One arginine stands out on the target's binding site, the only basic side chain on a patch made mostly of small, greasy and threonine residues, with an acidic pair at one edge. The target is a blue (type 1) copper domain-containing protein from an Anaerolineae bacterium, and the sequence may be one domain of it.

Target sequence: MMLNRRELLAMIGIGVGGLVTGCGTSREPNYTVVIRNAAVFDPATLVVPVGSVVAWHNRADRVHTITADPAQAQLPARVILPPGVTPFDSGNVFAGERWVYRFETPGTYVYFCRYHELDEMLGAITVVA

Starting binder, a 67-residue minibinder: SPGYPEIDYDEFVEAVLDDDDDDDDNDDATIAAKMARAIATAREHPGLNDAQIVTIIILIHRRLVRA

Backbone model:
Amino acid sequence: MMLNRRELLAMIGIGVGGLVTGCGTSREPNYTVVIRNAAVFDPATLVVPVGSVVAWHNRADRVHTITADPAQAQLPARVILPPGVTPFDSGNVFAGERWVYRFETPGTYVYFCRYHELDEMLGAITVVA
Amino acid sequence: SPGYPEIDYDEFVEAVLDDDDDDDDNDDATIAAKMARAIATAREHPGLNDAQIVTIIILIHRRLVRA
């Protein structure tokens, strides 16, 4: 069985993007949050599909954290995690560094910076199925 | 003499949640969809800053989970 020239060219032409399936290259960020000198997460809110990878880039000149852990909060009621999600904490994200997290459970997450919790340095991400 | 605009969080939360059919289907996926809509609504409001928006999200989530 032989493919005609048109079918071969169509395969090559369609192959410009190749199989344009976003084939599971894991850990590449889909979204970015910038930490700024005003001690804010920018944007402070996101809506992302399940499986999204979010990167926090610290463009401030101070250390910050991304902490979604009620046990580490002075005001634990502000922290929100979907049921069954393990609390997380980036640890120290120094100036110029980044931290990434993959959101695999739908629901709403509210997180904070441990050094600026009482200054309301908060972020919220809603993960939709 | 008006200073900064005042935001009534309770009124805003009620407006976002108003007219939803909240009969008894607030499973986790439904809550997430309602929260995504709440975020979109809050972002369109010109008088809200980021801390106020996150506060509204917390308040709305509390209402949806307690329902």

That arginine is the target's R78. Around it lie I80, V110 and L122, with T45, V47 and A124 further along and D119 and E120 at the acidic edge. The starting binder covers this surface with helices 2 and 3. Its I58 packs against R78, I80 and V110, while its R43 hydrogen-bonds to T45. Nobody has measured binding here: every structure and every effect described below is computed by a structure prediction model.

### R43→E with R66→A

The first candidate changes two binder arginines. R43, on helix 2, hydrogen-bonds to the target's T45, including its backbone; R66, near the end of helix 3, has no steady contact. Predicted binding affinity following R43→E and R66→A turns out about unchanged, so the current lead stays as it is. E43 keeps a hydrogen bond to T45, though M35 loses its packing on T126. Glutamate is also polar, which probably explains why the swap is tolerated.

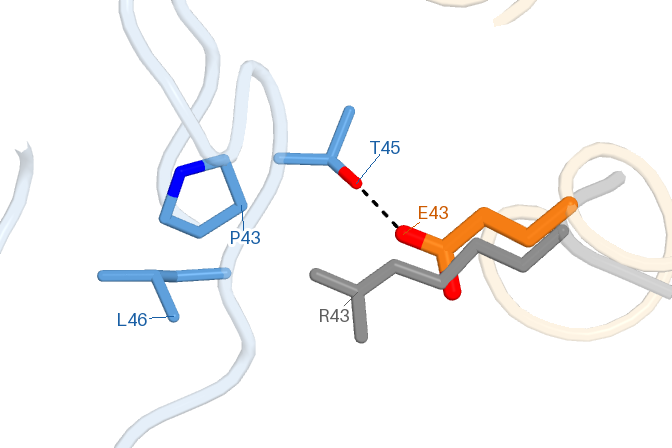
Close-up of R43→E near the target's P43, T45 and L46, with the old side chain in gray, the new one in orange and target residues in blue. In every panel, a dashed line is a polar contact in that particular model; some don't hold up in repeat predictions, and the text doesn't count them.

### A32→M, A36→S and R43→Q

All three positions lie on helix 2. A32 lightly touches the target's G107, T126, V127 and V128, A36 packs on V47, and R43 bonds to T45. If the binder takes on these three substitutions, its engagement with the target will likely be severely impaired, and the lead is kept. The model settles on no reliable placement, so there are no new contacts to read. Methionine may be too large for the close fit at position 32, but the three changes are not separated here.

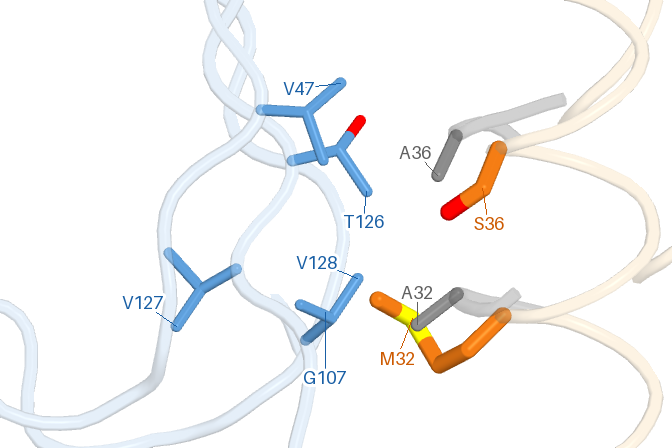
Close-up of A32→M and A36→S beside the target's V47, G107, T126, V127 and V128.

### R43→Q

This candidate makes the glutamine substitution alone, replacing the arginine that bonds to T45. Tagged R43→Q, the binder is now predicted to bind the target about as before, and the lead does not change. Q43 reproduces both hydrogen bonds, to T45 and to its backbone. An uncharged polar side chain seems to be enough here, which suggests that the previous candidate's trouble came from A32→M, A36→S or the combination.

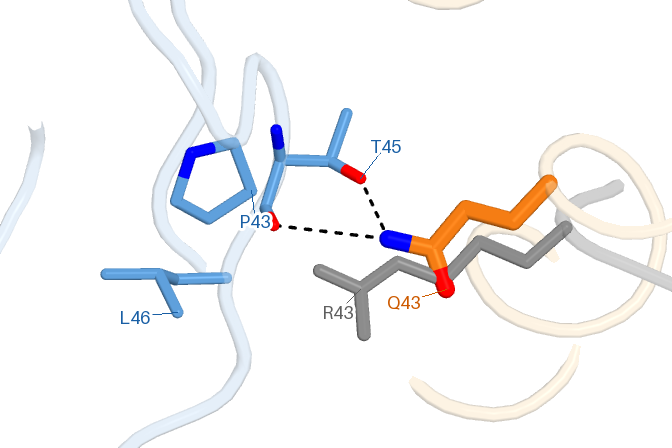
Close-up of R43→Q near the target's P43, T45 and L46.

### A32→R with R43→Y

Here A32, lightly touching G107 and the strand residues T126 to V128, becomes arginine, and R43, the partner of T45, becomes tyrosine. The model expects that A32→R with R43→Y greatly weakens binding to the target; neither change is kept. The interface can no longer be placed with confidence. A long, charged side chain is a poor match for the tight, mostly nonpolar surroundings of position 32, a likely factor, though the share due to tyrosine is unknown.

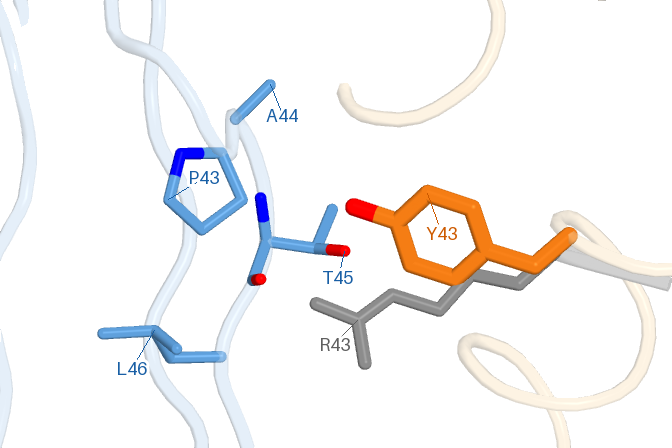
Close-up of R43→Y, laid onto the earlier design's pose, near the target's P43, A44, T45 and L46.

### D28→E with A51→G

D28 begins helix 2 and has no steady contact; A51, on helix 3, lightly touches the target's E120. With D28→E and A51→G, predicted binding comes out about equal to the current lead, which remains in place. E28 now packs on P83, and V54 gains contact with A44, while G51 touches nothing steadily. The longer glutamate probably reaches the proline, but the added contacts bring no clear predicted gain.

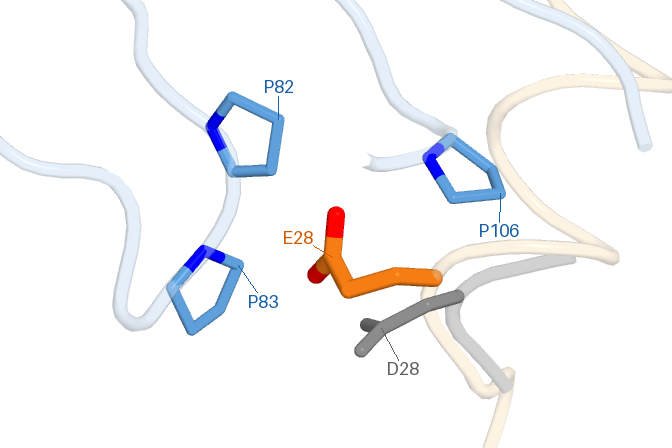
Close-up of D28→E near the target's P82, P83 and P106.

### V54→M

V54 sits mid-helix 3, packed on the target's L122, G123 and A124. V54→M, compared with the current lead, is predicted to reduce affinity for the target, and valine stays. No trustworthy pose emerges. Methionine is nonpolar too, so polarity is not the problem; its greater length may fit badly in this version of the binder.

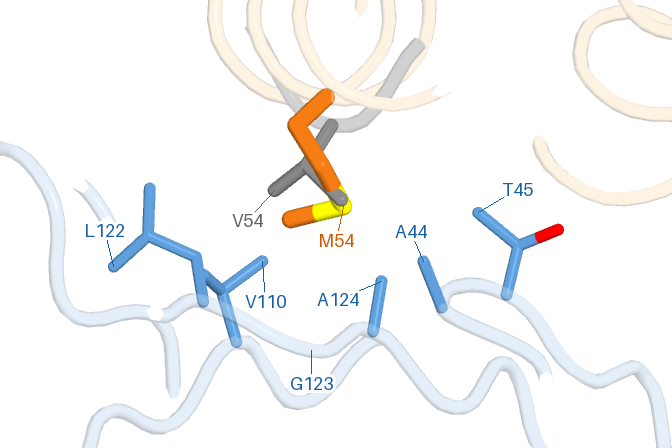
Close-up of V54→M beside the target's A44, T45, V110, L122, G123 and A124.

### I58→K

I58, on helix 3, packs on the target's R78, I80 and V110. Predicted binding affinity following I58→K turns out far lower, and isoleucine is retained. The model loses confidence in the whole arrangement. Lysine puts a charge where the binder had a greasy contact with I80 and V110, which is the likely cost.

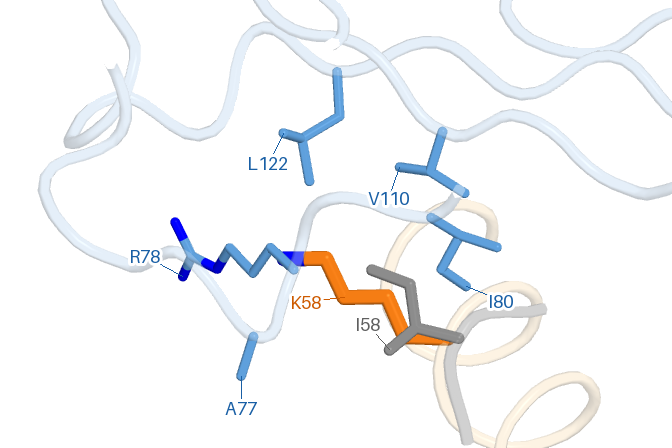
Close-up of I58→K, laid onto the earlier design's pose, near the target's A77, R78, I80, V110 and L122.

### I57→F

The neighboring I57 packs on the target's T45 and A124. If the binder takes on I57→F, its engagement with the target will likely be strongly impaired, so the lead stands. Once more, the contacts cannot be read reliably. Phenylalanine is just as greasy but bulkier, so the likely problem is space rather than polarity.

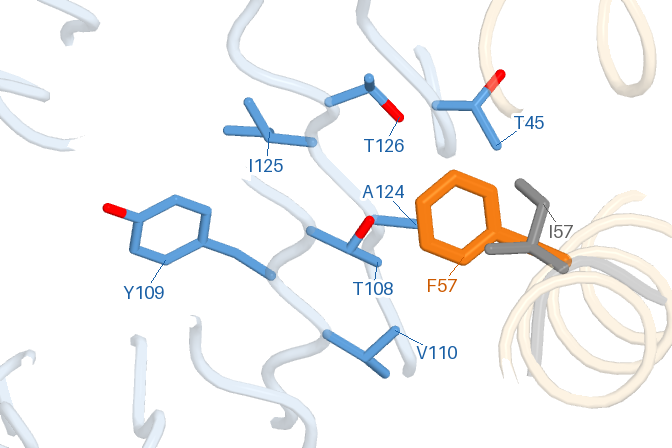
Close-up of I57→F among the target's T45, T108, Y109, V110, A124, I125 and T126.

### D28→G, E44→S and H61→Y

D28 and E44, both on helix 2, have no steady contact. H61, on helix 3, packs on the target's I80 and T108. Tagged D28→G, E44→S and H61→Y, the binder is now predicted to bind the target about as before; none of the three is adopted. Y61 keeps both of H61's contacts, and R62 gains packing on A77 while I57 loses T45. Both ring side chains can evidently rest on I80 and T108 in the model.

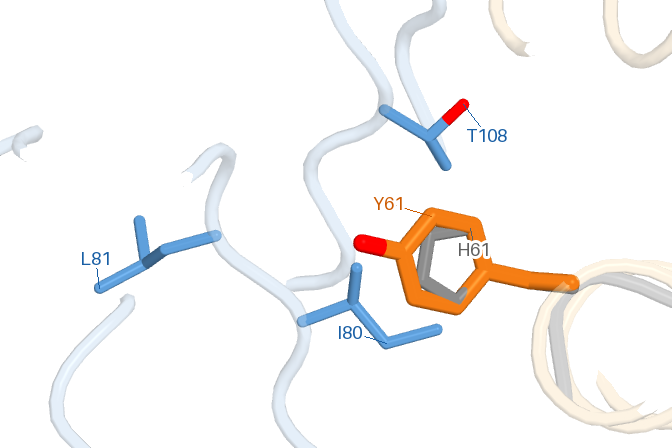
Close-up of H61→Y near the target's I80, L81 and T108.

### I57→A with I58→D

This candidate alters both isoleucines on helix 3: I57, against T45 and A124, and I58, against R78, I80 and V110. The model expects that I57→A with I58→D greatly weakens binding to the target, and both isoleucines remain. No dependable pose is found. Aspartate could in principle attract R78, yet that does not rescue the design; losing greasy surface probably matters more, although the two changes are not isolated.

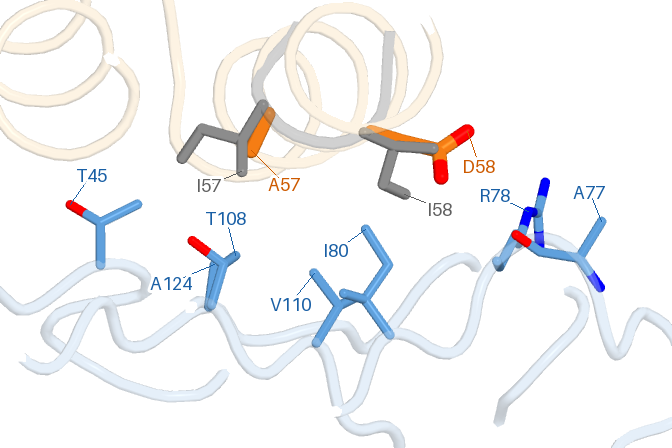
Close-up of I58→D and I57→A, laid onto the earlier design's pose, near the target's T45, A77, R78, I80, T108, V110 and A124.

### V54→N with R62→W

V54 packs on L122, G123 and A124, and R62, further along helix 3, hydrogen-bonds to the backbone of the target's A77. With V54→N and R62→W, predicted binding comes out far weaker than for the current lead, which is left alone. The model cannot place the interface reliably. Polar asparagine is a doubtful partner for L122, but tryptophan may share the blame.

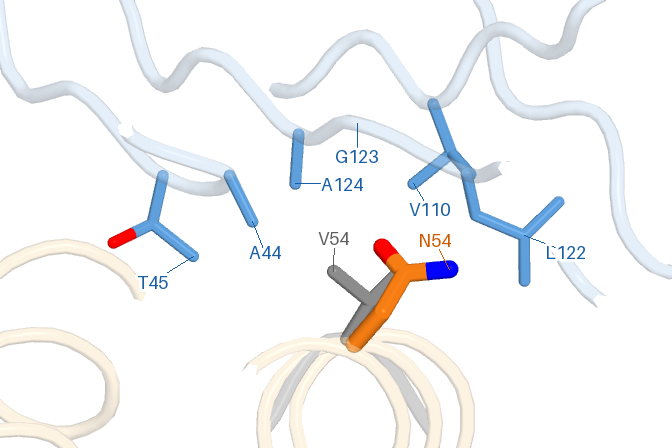
Close-up of V54→N, laid onto the earlier design's pose, near the target's A44, T45, V110, L122, G123 and A124.

### G47→E

G47 lies in the loop between helices 2 and 3 and has no steady contact with the target. G47→E, compared with the current lead, is predicted to enhance affinity for the target, so E47 is carried forward. The new glutamate has no steady contact either, and the contacts do not explain the gain.

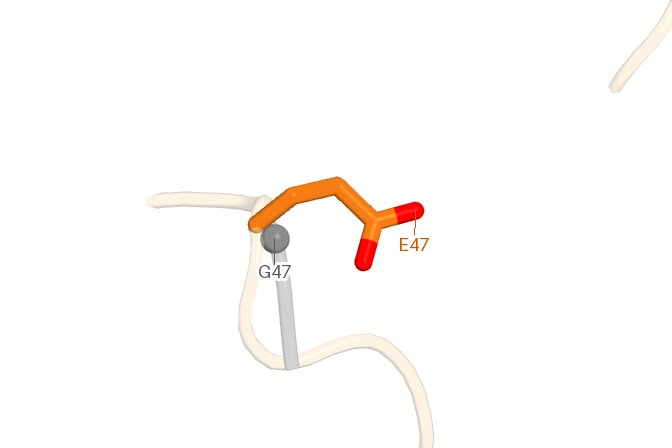
Close-up of G47→E, with no target residue close enough to be drawn.

### A36→V with R43→L

On helix 2, A36 packs on the target's V47 and R43 hydrogen-bonds to T45. Predicted binding affinity following A36→V and R43→L turns out lower, and the lead, with E47, is unchanged. V36 still packs on V47, but L43 turns to the target's R6, and M35 and I39 lose contacts with T126 and V47. Leucine's side chain cannot hydrogen-bond as arginine, glutamine and glutamate can, a probable part of the loss.

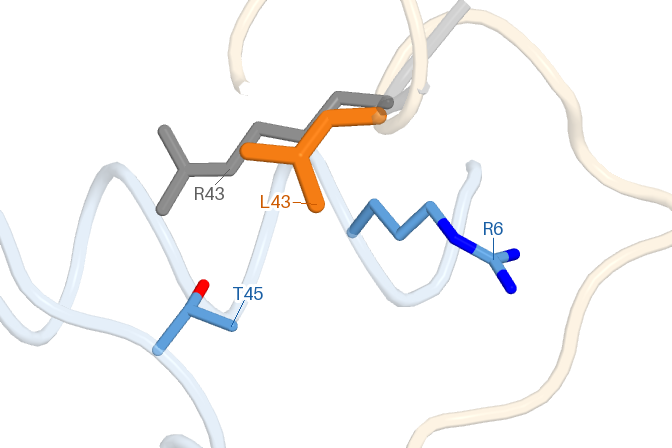
Close-up of R43→L near the target's R6 and T45, with the old binder laid onto the new pose.

### A51→K with T55→R

Both positions are on helix 3, near the target's acidic edge. In the current lead A51 packs on E120, and T55 has no steady contact. If the binder takes on A51→K and T55→R, its engagement with the target will likely be enhanced, and both are carried forward. K51 hydrogen-bonds to the backbone of D119 and packs on E120, while R55 forms a salt bridge with E120. Positive side chains suit this acidic corner, a plausible reason for the gain even though V54 and H61 give up some packing.

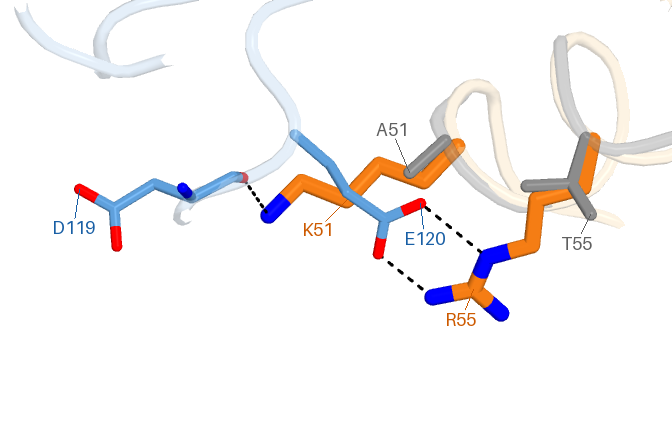
Close-up of A51→K and T55→R beside the target's D119 and E120.

### D19→E

D19, on helix 1, has no steady contact with the target. Tagged D19→E, the binder is now predicted to bind the target about as before, and aspartate is kept. E19 touches nothing steadily either; with the negative charge preserved and no contact at stake, little change is unsurprising.

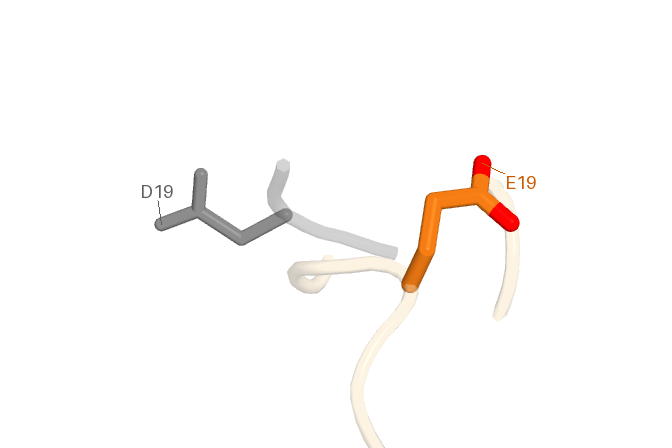
Close-up of D19→E, with the old binder laid onto the new pose and no target residue close enough to be drawn.

### D20→L, D28→N and V54→M

D20, in a loop, and D28, on helix 2, have no steady contact; V54 now packs only on L122. The model expects that this trio strengthens binding to the target, and L20, N28 and M54 all join the lead. M54 packs on V110, L122, G123 and A124, and N28 packs on P83, while L20 makes no steady contact. Elsewhere, contacts are both gained and lost. Methionine's length probably helps it reach more of the surface, but the same substitution alone fared worse in the earlier background, so the gain belongs to the set.

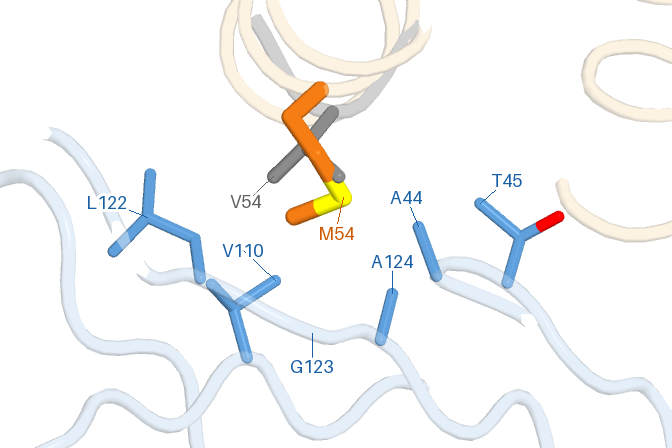
Close-up of V54→M near the target's A44, T45, V110, L122, G123 and A124.

### I39→T with M54→I

I39, on helix 2, lightly touches the target's T45, V47 and T126, and M54 packs on V110, L122, G123 and A124. With I39→T and M54→I, predicted binding comes out stronger than for the current lead, and both are carried forward. T39 packs on V47; I54 packs on A44, L122 and G123. I57 regains A124 but loses T45, and I58 regains I80. Isoleucine keeps position 54 greasy in a more compact form, which may help, though the two effects are not separated.

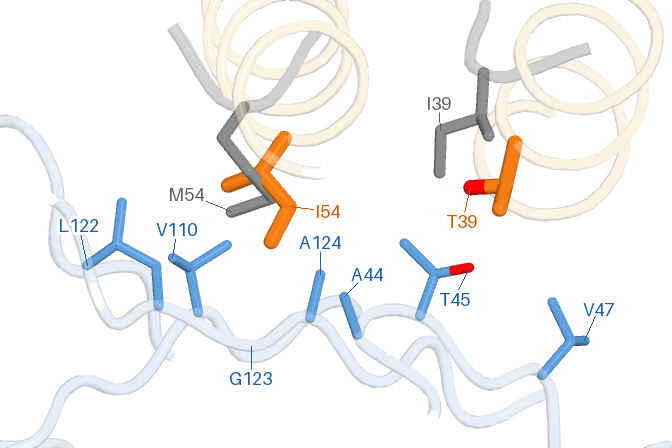
Close-up of M54→I and I39→T near the target's A44, T45, V47, V110, L122, G123 and A124.

### Y9→E with N26→H

Y9, on helix 1, and N26, in a loop, have no steady contact with the target. Y9→E with N26→H, compared with the current lead, is predicted to preserve affinity for the target, at about the same level, and neither is adopted. E9 and H26 also stay clear of steady contact. R43 gains a bond to T45's backbone and I54 gains A124, without a clear predicted benefit.

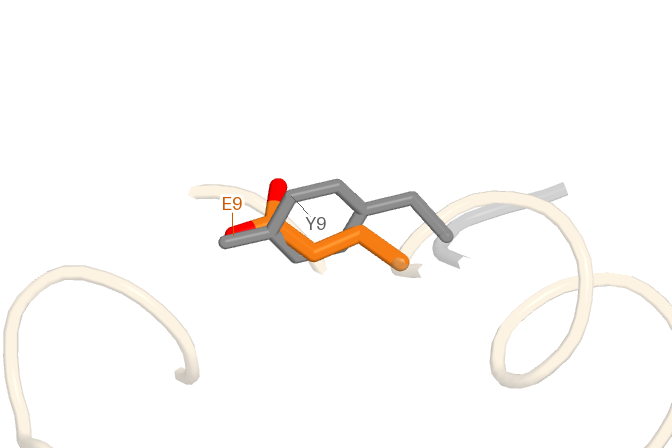
Close-up of Y9→E, with no target residue close enough to be drawn.

### M35→Q, A36→K and I57→W

M35 lightly touches the target's T108 and T126, A36 packs on V47, and I57 packs on A124. Predicted binding affinity following these three substitutions turns out far lower, so none is kept. Q35 hydrogen-bonds to T126, K36 still packs on V47, and W57 spreads over T45, L46, V47 and A124. Yet the binder shifts: T39 loses V47, R43 loses T45 and I58 loses R78. Tryptophan's bulk may force the move, in keeping with the result for phenylalanine at 57.

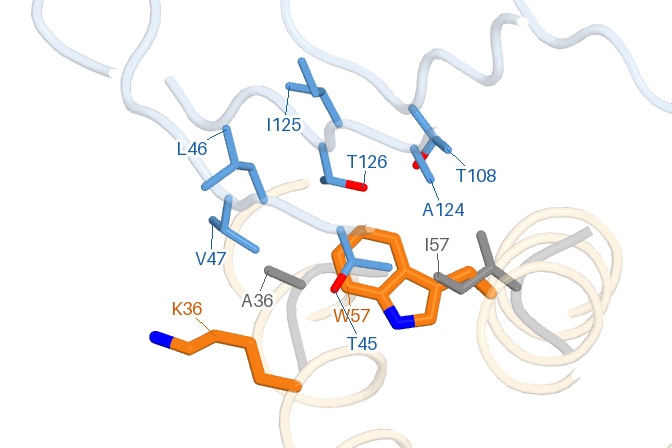
Close-up of I57→W and A36→K near the target's T45, L46, V47, T108, A124, I125 and T126.

### The best design

The best design overall is the lead that came out of I39→T with M54→I. It carries L20, N28, T39, E47, K51, I54 and R55, and its predicted binding is far stronger than the starting binder's.

Final binder: SPGYPEIDYDEFVEAVLDDLDDDDDNDNATIAAKMARATATAREHPELNDKQIIRIIILIHRRLVRA

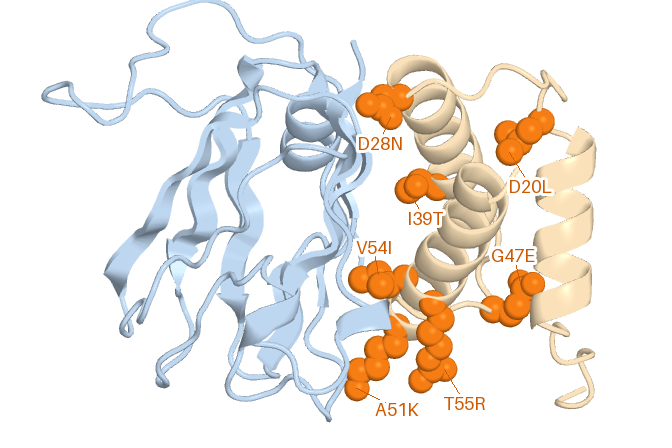
The whole final complex, with the target in pale blue, the binder in pale orange and side chains that differ from the start as orange spheres.

### What this target wants from a binder

The predictions favor a greasy center on helix 3. Position 58 should stay isoleucine against R78, I80 and V110: lysine fares far worse alone, as does aspartate alongside a second change. Position 57 also favors isoleucine. Phenylalanine is far worse alone, and the alanine and tryptophan sets fail too, though other changes accompany them. Position 54 wants a nonpolar side chain against L122 and G123; isoleucine serves in the best design, while methionine's effect depends on the rest of the binder.

At the acidic edge, the pairing of K51 and R55 with D119 and E120 is favored, with credit shared between them. On helix 2, position 43 wants a side chain that can hydrogen-bond to T45: arginine, glutamine and glutamate rank about equally, whereas the sets containing leucine or tyrosine do worse. Small alanines at 32 and 36 look safest near G107 and V47, since every set that enlarges either one, or makes position 36 polar, loses ground, although none tests them alone. Position 61 accepts histidine or tyrosine against I80 and T108.

What to avoid is charge in the greasy center, extra bulk at 57, and trust in contact counts alone. W57 gains contacts in a much poorer design, and E47 helps the prediction without touching the target.